The site on this target, a PX domain-containing protein from Bilateria, poses a mixed chemical problem: an antibody Fv must cover exposed prolines and other nonpolar side chains while accommodating the acidic and polar groups beside them. All structures here are predictions, and every verdict on binding is computed from them rather than measured.

Target sequence: MATKAKQDKIWFFDVTDPQLHPNGFTIYRVTCKVFMINSPESLTETVVWKRYNDFKQLFKAMFSLHRALHRRDKFPEFAKPKVFGIFEESVIEERRQSALRLLRFISEQPHLSNSNVLRKFLEVVLYF

Starting antibody: VH: QVQLQQSGPELVKPGASVKISCKASGYTFTRYWMNWVKQRPGQGLEWIGRIYPETGITNYSEKFKGKATLTADKSSSTAYMHLSSLTSVDSAVYFCARIPFPPEPPPGENYWGQGTSVTVSS VL: DILLTQSPAILSVSPGERVSLSCRASQSISTNLHWYQQRTNGSPRPLIKYASTLESGIPSRFSGSGSGTDFTLNINSVESEDIADYFCQQDSYGKLTFGAGTKLELK

Folding the sequences together gives this model.
């Protein structure tokens, strides 16, 4: 029986529906479903809209937290910044996939999924 | 009371151009996408594109690139659609519509103009 | 582009019947599916937003369900005023598309 960090919640993430924000950046729908492992009826769903910079900030904070607490798990790579072509479909899709991979990794790591970093990321941000 | 008031019917010759207007009232015109939709007689709806009046950013259906040009005049709260090189397949009713943009919190309400009939007659 | 396929194309009903109209998307659109009513010579009237949320002023006999690719508009007890064309519309991935519509008519 483990006495340290244990998974007591099940997290599911999806990153979908890239949209052109009227101020000239791409925003993505982030869907988060979570329930207590022993109580499936506790399921809650959160939808937030995030842009590349939000995912990049999440990546940096989670990377730092992961290195400080766990060093054995390989942390996923994240889409590199671009100055040109940010509206090309291939760039939008690469960033969507990178964000999804990051969130799925977080969902599998209790020290990351239980963090205040994730909680703050899932707070609604108004871009309008 | 949000209202989208469109310009009146147009009867035009093949090869000509037409500019349809949509005057918005009852809301902040510059803060919402304005969409344009085509409907041929007895047929369904086709999305043409949209414009964000504050920035002038446009987003077109691929089918209508080169056919339709969207503009907006912020001072008069009026959106415009220019249709070029008209042929008989362009004969239709054209609607302007404020259709909610999914990321908006809270989601905007959905409003449609009365439609503008364009008839291309040889 | 995301294709929306509506069925049936025409549905004949008697007043008081329960009817279901189908809309199928060619790829997942989550709940980004909306329904409109259009009477003869009228503008599209919004009915349902985000698959299941009634627009303001829409009678409770209308309801919507579904997510992903399969969506349904229900009219619990059809009234004569419900005779119209019904369209679904999606707005995922930055583009809007409409289904071809279902014509609801009286028997």
């Amino acid at each position: 029986m483990a006495t340290k960090a244990k998974q007591d919640k099940i997290w599911f993430f999806d990153v979908t529906d890239p949209q052109l924000h009227p101020n000239g950046f791409t925003i993505y729908r982030v869907t988060c479903k979570v329930f207590m492992i022993n109580s499936p009826e506790s399921l809650t769903e959160t939808v937030v809209w995030k842009r590349y910079n939000d995912f990049k900030q999440l990546f940096k904070a989670m990377f730092s937290l992961h290195r400080a607490l766990h060093r054995r798990d390989k942390f996923p790579e994240f889409a590199k910044p671009k100055v040109f072509g940010i509206f090309e479909e291939s760039v939008i899709e690469e960033r969507r996939q990178s964000a999804l991979r990051l969130l799925r990794f977080i969902s599998e790591q209790p020290h990351l999924s239980n963090s205040n970093v994730l909680r703050k990321f899932l707070e609604v941000v108004l871009y309008f | 009371q949000v209202q989208l008031q469109q310009s009146g019917p147009e009867l035009v010759k093949p090869g000509a151009s037409v500019k349809i207007s949509c005057k918005a009232s009852g809301y902040t015109f510059t803060r919402y996408w304005m969409n344009w939709v085509k409907q041929r007689p007895g047929q369904g709806l086709e999305w043409i594109g949209r414009i964000y009046p504050e920035t002038g950013i446009t987003n077109y259906s691929e089918k209508f690139k080169g056919k339709a040009t969207l503009t907006a005049d912020k001072s008069s709260s009026t959106a415009y659609m220019h249709l070029s090189s008209l042929t008989s397949v362009d004969s239709a009713v054209y609607f302007c519509a404020r259709i909610p943009f999914p990321p908006e919190p809270p989601p905007g309400e959905n409003y449609w103009g009365q439609g503008t009939s364009v008839t291309v007659s040889s | 582009d995301i294709l929306l396929t509506q069925s049936p194309a025409i549905l004949s009903v008697s007043p008081g019947e329960r009817v279901s109209l189908s809309c199928r998307a060619s790829q997942s659109i989550s709940t980004n599916l909306h329904w409109y009513q259009q009477r003869t010579n009228g503008s599209p009237r919004p009915l349902i937003k985000y698959a299941s949320t009634l627009e303001s002023g829409i009678p409770s006999r209308f309801s919507g369900s579904g997510s992903g690719t399969d969506f349904t508009l229900n009219i619990n007890s059809v009234e004569s005023e419900d005779i119209a064309d019904y369209f679904c519309q999606q707005d995922s991935y930055g583009k809007l598309t409409f289904g071809a519509g279902t014509k609801l008519e009286l028997k």

Numbering runs sequentially along each chain. Antibody residues are marked heavy or light, and each variant is compared with the incumbent, the best design so far.

## Four ring side chains

What happens when heavy Tyr52Phe, Phe101Leu and Pro103Leu join light Tyr93Lys? Heavy Tyr52 rests on target Pro22, heavy Phe101 spans target Gln19 to Pro22 and Phe128, heavy Pro103 meets target Gln19, Ile27, Trp49 and Phe128, and light Tyr93 covers target Pro18.

The variant ranks far worse, with no reliable pose. Several nonpolar contacts change together, so blame cannot be assigned.

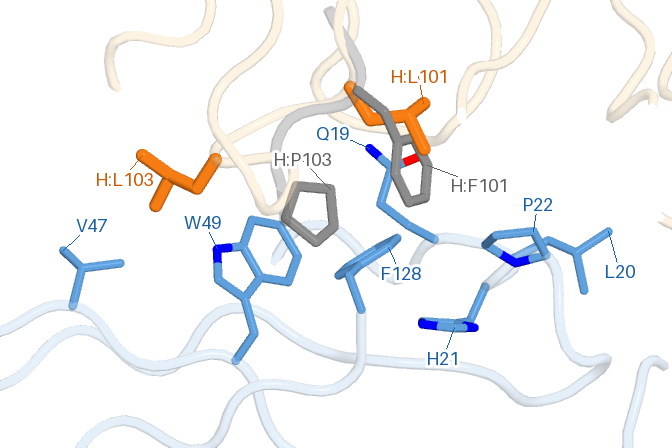
Heavy Phe101Leu and Pro103Leu, overlaid on the earlier pose near target Pro22, Trp49 and Phe128, with old side chains gray, new ones orange and target residues blue. Here and below, any dashes link polar atoms that lie close in one sampled model; the text counts only contacts that most of the models share.

## Heavy 103

How does heavy Pro103Val fare in CDR-H3, where proline touches target Gln19, Ile27, Trp49 and Phe128?

Computed binding is essentially unchanged, and proline stays. Valine keeps target Ile27 and Trp49 and adds Leu126, while heavy positions 101, 103 and 104 lose target Phe128. Another compact nonpolar residue apparently serves.

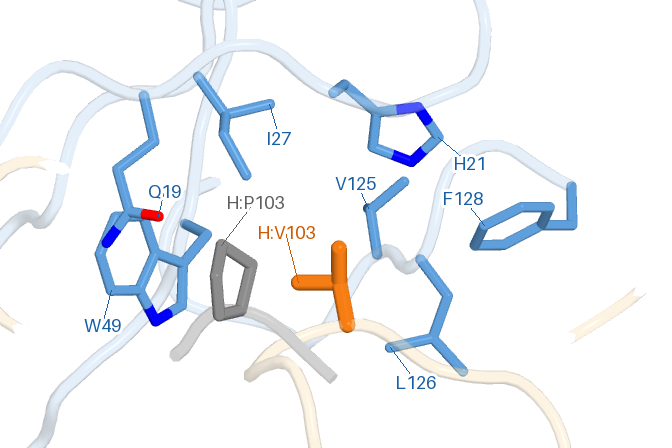
Heavy Pro103Val beside target Ile27, Trp49 and Leu126.

## Heavy 52

What does heavy Tyr52Leu do to CDR-H2, where tyrosine lies against target Pro22?

Computed binding goes down sharply, and no dependable pose emerges. Aromatic faces pack well on proline rings, which branched leucine probably cannot imitate.

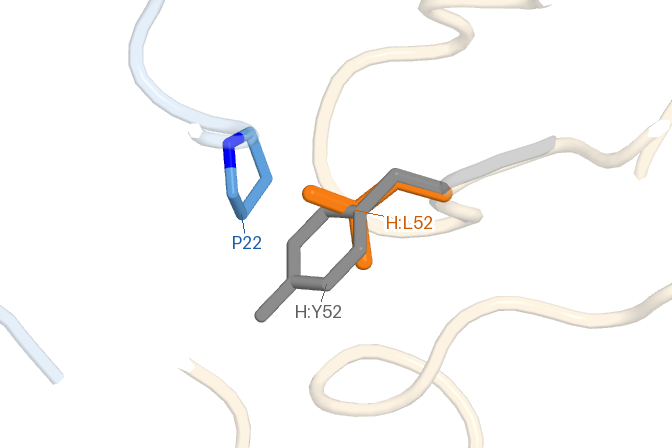
Heavy Tyr52Leu, overlaid on the earlier pose at target Pro22.

## Light 92

How does light Ser92Asn perform in CDR-L3, where serine only grazes target Asp17 and Gln19?

It ranks worse. Asparagine also brushes target Pro18, but light Asn32 loses its hydrogen bond to target Asp17, and heavy Glu104 leaves target Phe128. The larger side chain may unsettle its neighbours.

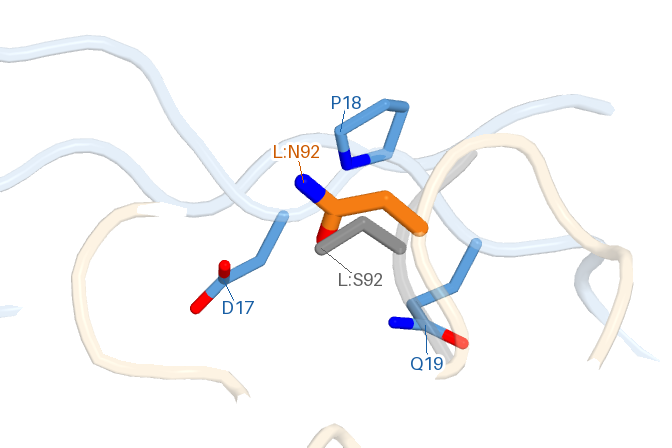
Light Ser92Asn near target Asp17, Pro18 and Gln19, with the old binder overlaid on the new pose.

## Heavy 101

What follows from heavy Phe101Arg, replacing the CDR-H3 ring that touches target Gln19, Leu20, His21, Pro22 and Phe128?

Down goes computed binding, and the pose becomes uncertain. A flexible, charged chain is probably a poor substitute for a flat nonpolar face.

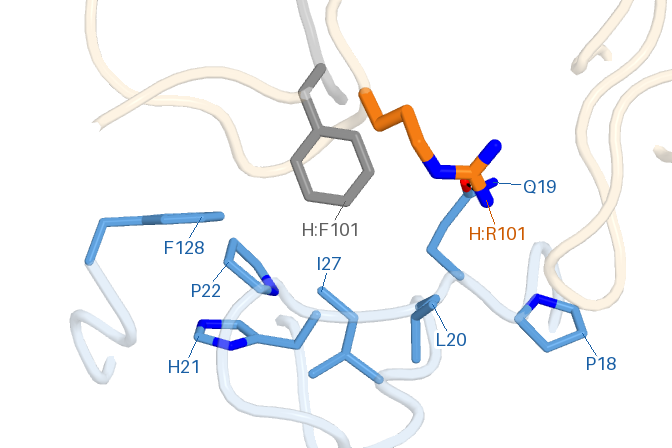
Heavy Phe101Arg near target Gln19 to Pro22 and Phe128.

## Three loops together

What about heavy Tyr52Trp, Phe101Gln and Pro103Asp with light Ser92Asn? The heavy originals cover the target patch around Pro22, Trp49 and Phe128, while the serine skims target Asp17 and Gln19.

This combination ranks far worse and cannot be placed reliably. Polar groups on a nonpolar patch may be costly, and light Ser92Asn already hurts alone, but the individual shares are unknown.

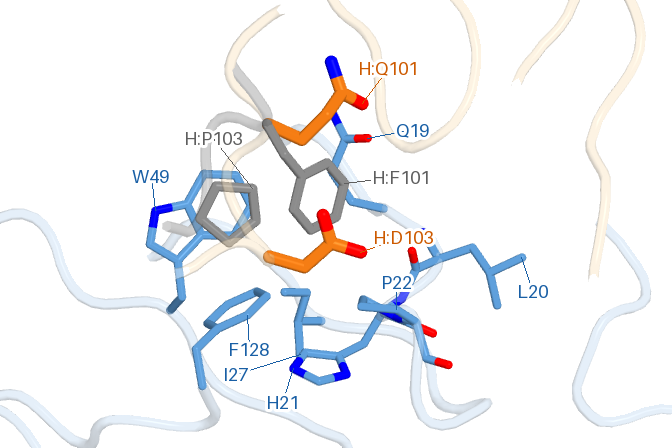
Heavy Phe101Gln and Pro103Asp, overlaid on the earlier pose near target Pro22, Ile27 and Trp49.

## Light 93

What does light Tyr93Lys do alone, replacing the CDR-L3 ring on target Pro18?

The result is a steep fall in computed binding, without a trustworthy pose. Lysine likely cannot cover proline as tyrosine does. This mutation could by itself account for the first variant's drop.

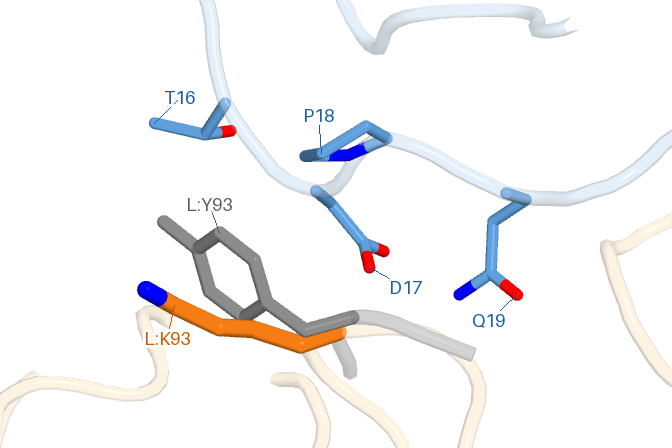
Light Tyr93Lys, overlaid on the earlier pose near target Pro18.

## Heavy 57

How does heavy Ile57Phe fare in CDR-H2, where isoleucine contacts target Pro22?

It ranks better and becomes the incumbent. Phenylalanine reaches target Leu20 and Gly24 as well as Pro22. Heavy Thr55 gives up its hydrogen bond to the target Pro22 backbone, while light Asp1 gains a backbone hydrogen bond with target Glu89. Broader coverage of the loop plausibly outweighs the loss.

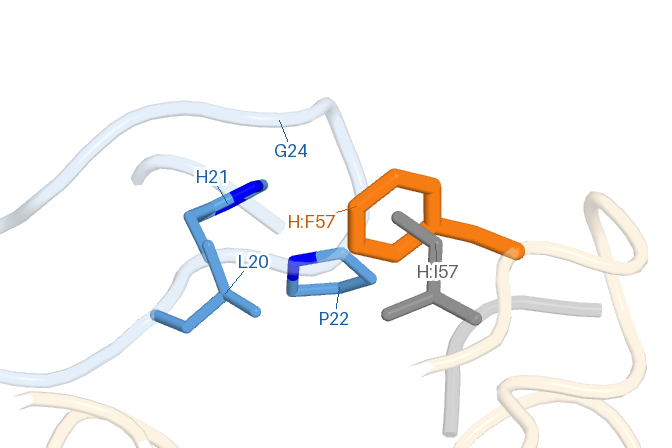
Heavy Ile57Phe beside target Leu20, Pro22 and Gly24.

## Histidines and a lysine

What comes of heavy Thr55His with light Gln27His, Asn32Lys and Asp91His? The threonine grazes target Pro22 and Asn23, and the glutamine target Glu89. The asparagine hydrogen-bonds to target Asp17, while the aspartate sits near that like charge and makes a backbone hydrogen bond to target Gln19.

Computed binding goes down heavily, leaving the pose unresolved. Although the charges look better matched to target Asp17, bulkier side chains may disrupt the local hydrogen bonds.

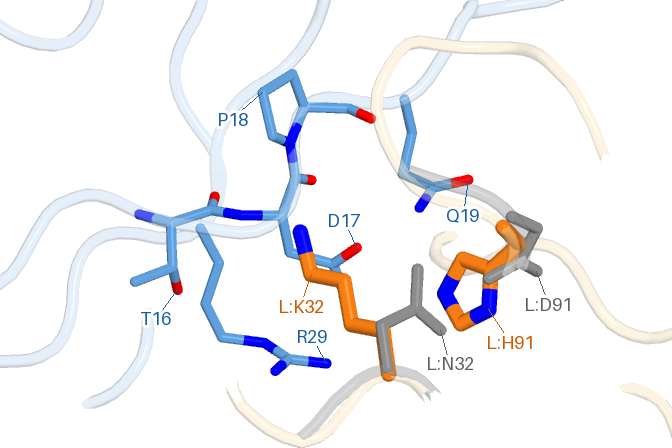
Light Asn32Lys and Asp91His, overlaid on the earlier pose near target Asp17 and Gln19.

## Rings exchanged

How do heavy Phe57Ile, Phe101His and Asn110His combine with light Tyr93Phe? Both phenylalanines contact target Leu20 and Pro22, and the asparagine has no steady partner. The tyrosine now packs against target Pro18, Ile92 and Glu93, hydrogen-bonding to Glu93 and, backbone to backbone, Pro18.

They rank far worse, with no convincing pose. Undoing the gain at heavy 57 probably contributes, as may losing the tyrosine hydroxyl, though neither is isolated here.

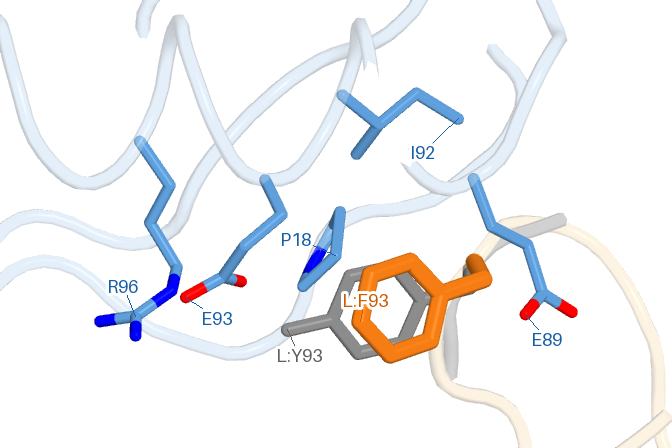
Light Tyr93Phe near target Pro18, Ile92 and Glu93.

## Heavy 57 again

What is the effect of heavy Phe57Val, replacing the ring across target Leu20, Pro22 and Gly24?

Computed binding goes down. Valine reaches only target Pro22, although heavy Thr55 regains its hydrogen bond and light Gly94 forms a backbone one with target Pro18. Like isoleucine, valine seems too small to span the loop.

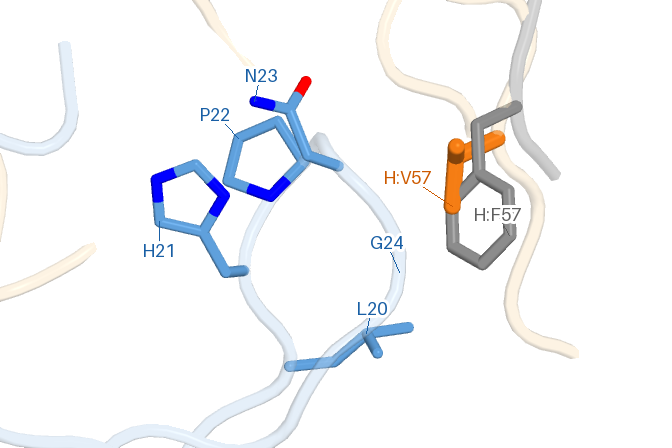
Heavy Phe57Val near target Leu20, Pro22 and Gly24.

## Rearranging charges

What results from heavy Arg31Glu with light Ser30Lys, Asn32Asp and Ser92Leu? Heavy Arg31 skims target Phe128, light Ser30 rests on target Thr16, light Asn32 hydrogen-bonds to target Asp17, and light Ser92 grazes target Asp17 to Gln19.

The set ranks far worse and yields no secure pose. Repulsion between light Asp32 and target Asp17 is one possible cause among several.

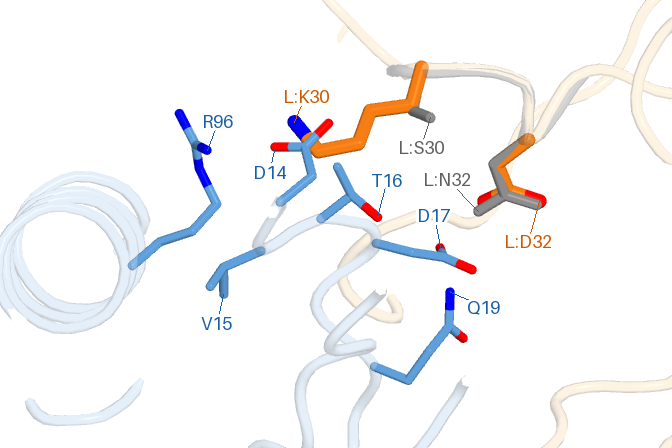
Light Ser30Lys and Asn32Asp, overlaid on the earlier pose near target Thr16 and Asp17.

## CDR-H3 and the light chain

How do heavy Pro102Met and Pro105Lys fare with light Ser30Thr and Leu96Ile? Heavy Pro102 contacts target Gln19 and Trp49, heavy Pro105 brushes target Leu126, light Ser30 meets target Thr16, and light Leu96 has no steady partner.

Computed binding goes up, and the new incumbent keeps all four. Methionine packs against target Asp17 and Trp49. Threonine retains target Thr16 and takes over the hydrogen bond to Asp17 from light Asn32, while light Asp91 is no longer near that like charge. The lysine and isoleucine make no lasting contact. The rearrangement around target Asp17 may explain the gain, but no single mutation earns the credit.

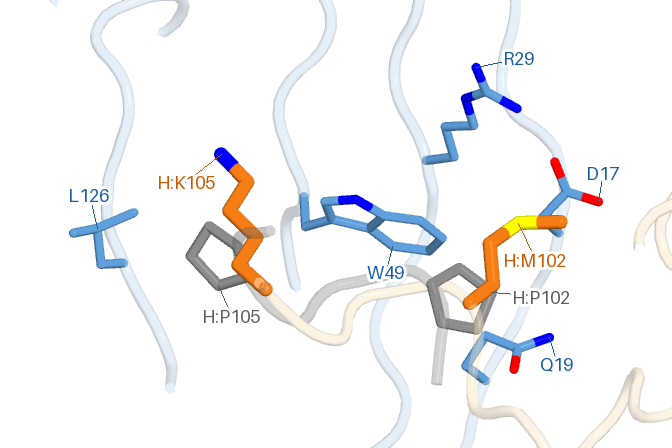
Heavy Pro102Met and Pro105Lys with target Asp17, Trp49 and Leu126.

## Heavy 50

What does heavy Arg50Met do in CDR-H2, where arginine only just reaches target Leu20?

It ranks far worse. Methionine does pack against target Leu20, while light Asp1 ends up near the like charge of target Glu89. These contacts hardly explain so large a drop; arginine may support the antibody's own loops.

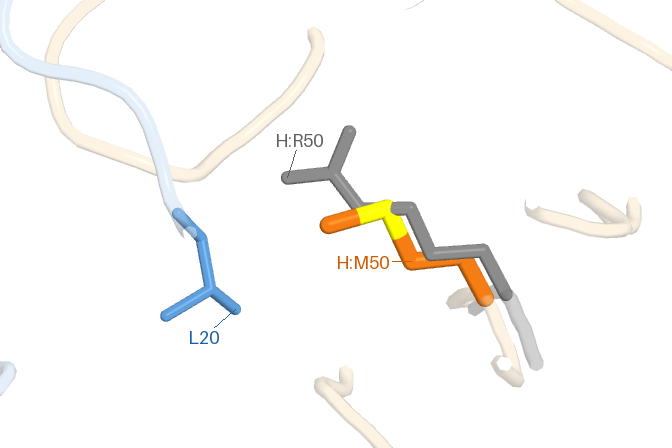
Heavy Arg50Met beside target Leu20.

## What the site favors

The best design carries heavy Ile57Phe, Pro102Met and Pro105Lys with light Ser30Thr and Leu96Ile. It ranks far better than the start, with a confidently predicted interface.

Final antibody: VH: QVQLQQSGPELVKPGASVKISCKASGYTFTRYWMNWVKQRPGQGLEWIGRIYPETGFTNYSEKFKGKATLTADKSSSTAYMHLSSLTSVDSAVYFCARIPFMPEKPPGENYWGQGTSVTVSS VL: DILLTQSPAILSVSPGERVSLSCRASQSITTNLHWYQQRTNGSPRPLIKYASTLESGIPSRFSGSGSGTDFTLNINSVESEDIADYFCQQDSYGKITFGAGTKLELK

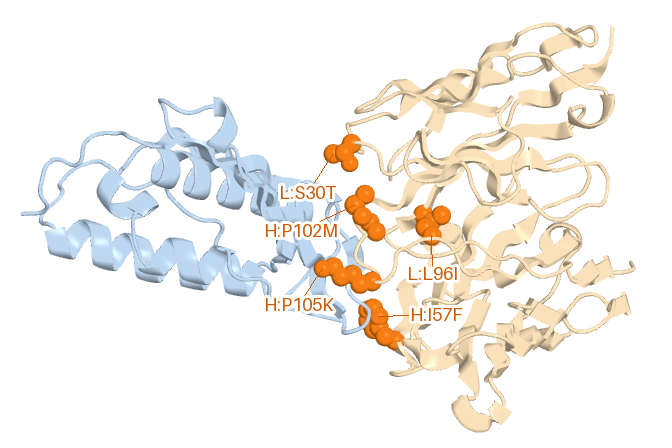
The final complex, with the target pale blue, the antibody pale orange and changed side chains as orange spheres.

The predictions favor aromatic cover for the target's exposed prolines: heavy Trp33, Tyr52, Phe57 and Phe101 around target Pro22, and light Tyr93 on target Pro18, where it also hydrogen-bonds to target Glu93. Near target Trp49, they favor nonpolar residues, with methionine at heavy 102 and proline or valine at heavy 103. The target's acids pair with neutral hydrogen-bond donors, light Thr30 for Asp17 and light Gln27 for Glu89.

The predictions discourage smaller aliphatic residues at heavy 52 and 57, positive charges at heavy 101 and light 93, and asparagine at light 92. They also favor keeping heavy Arg50, despite its slight contact with the target.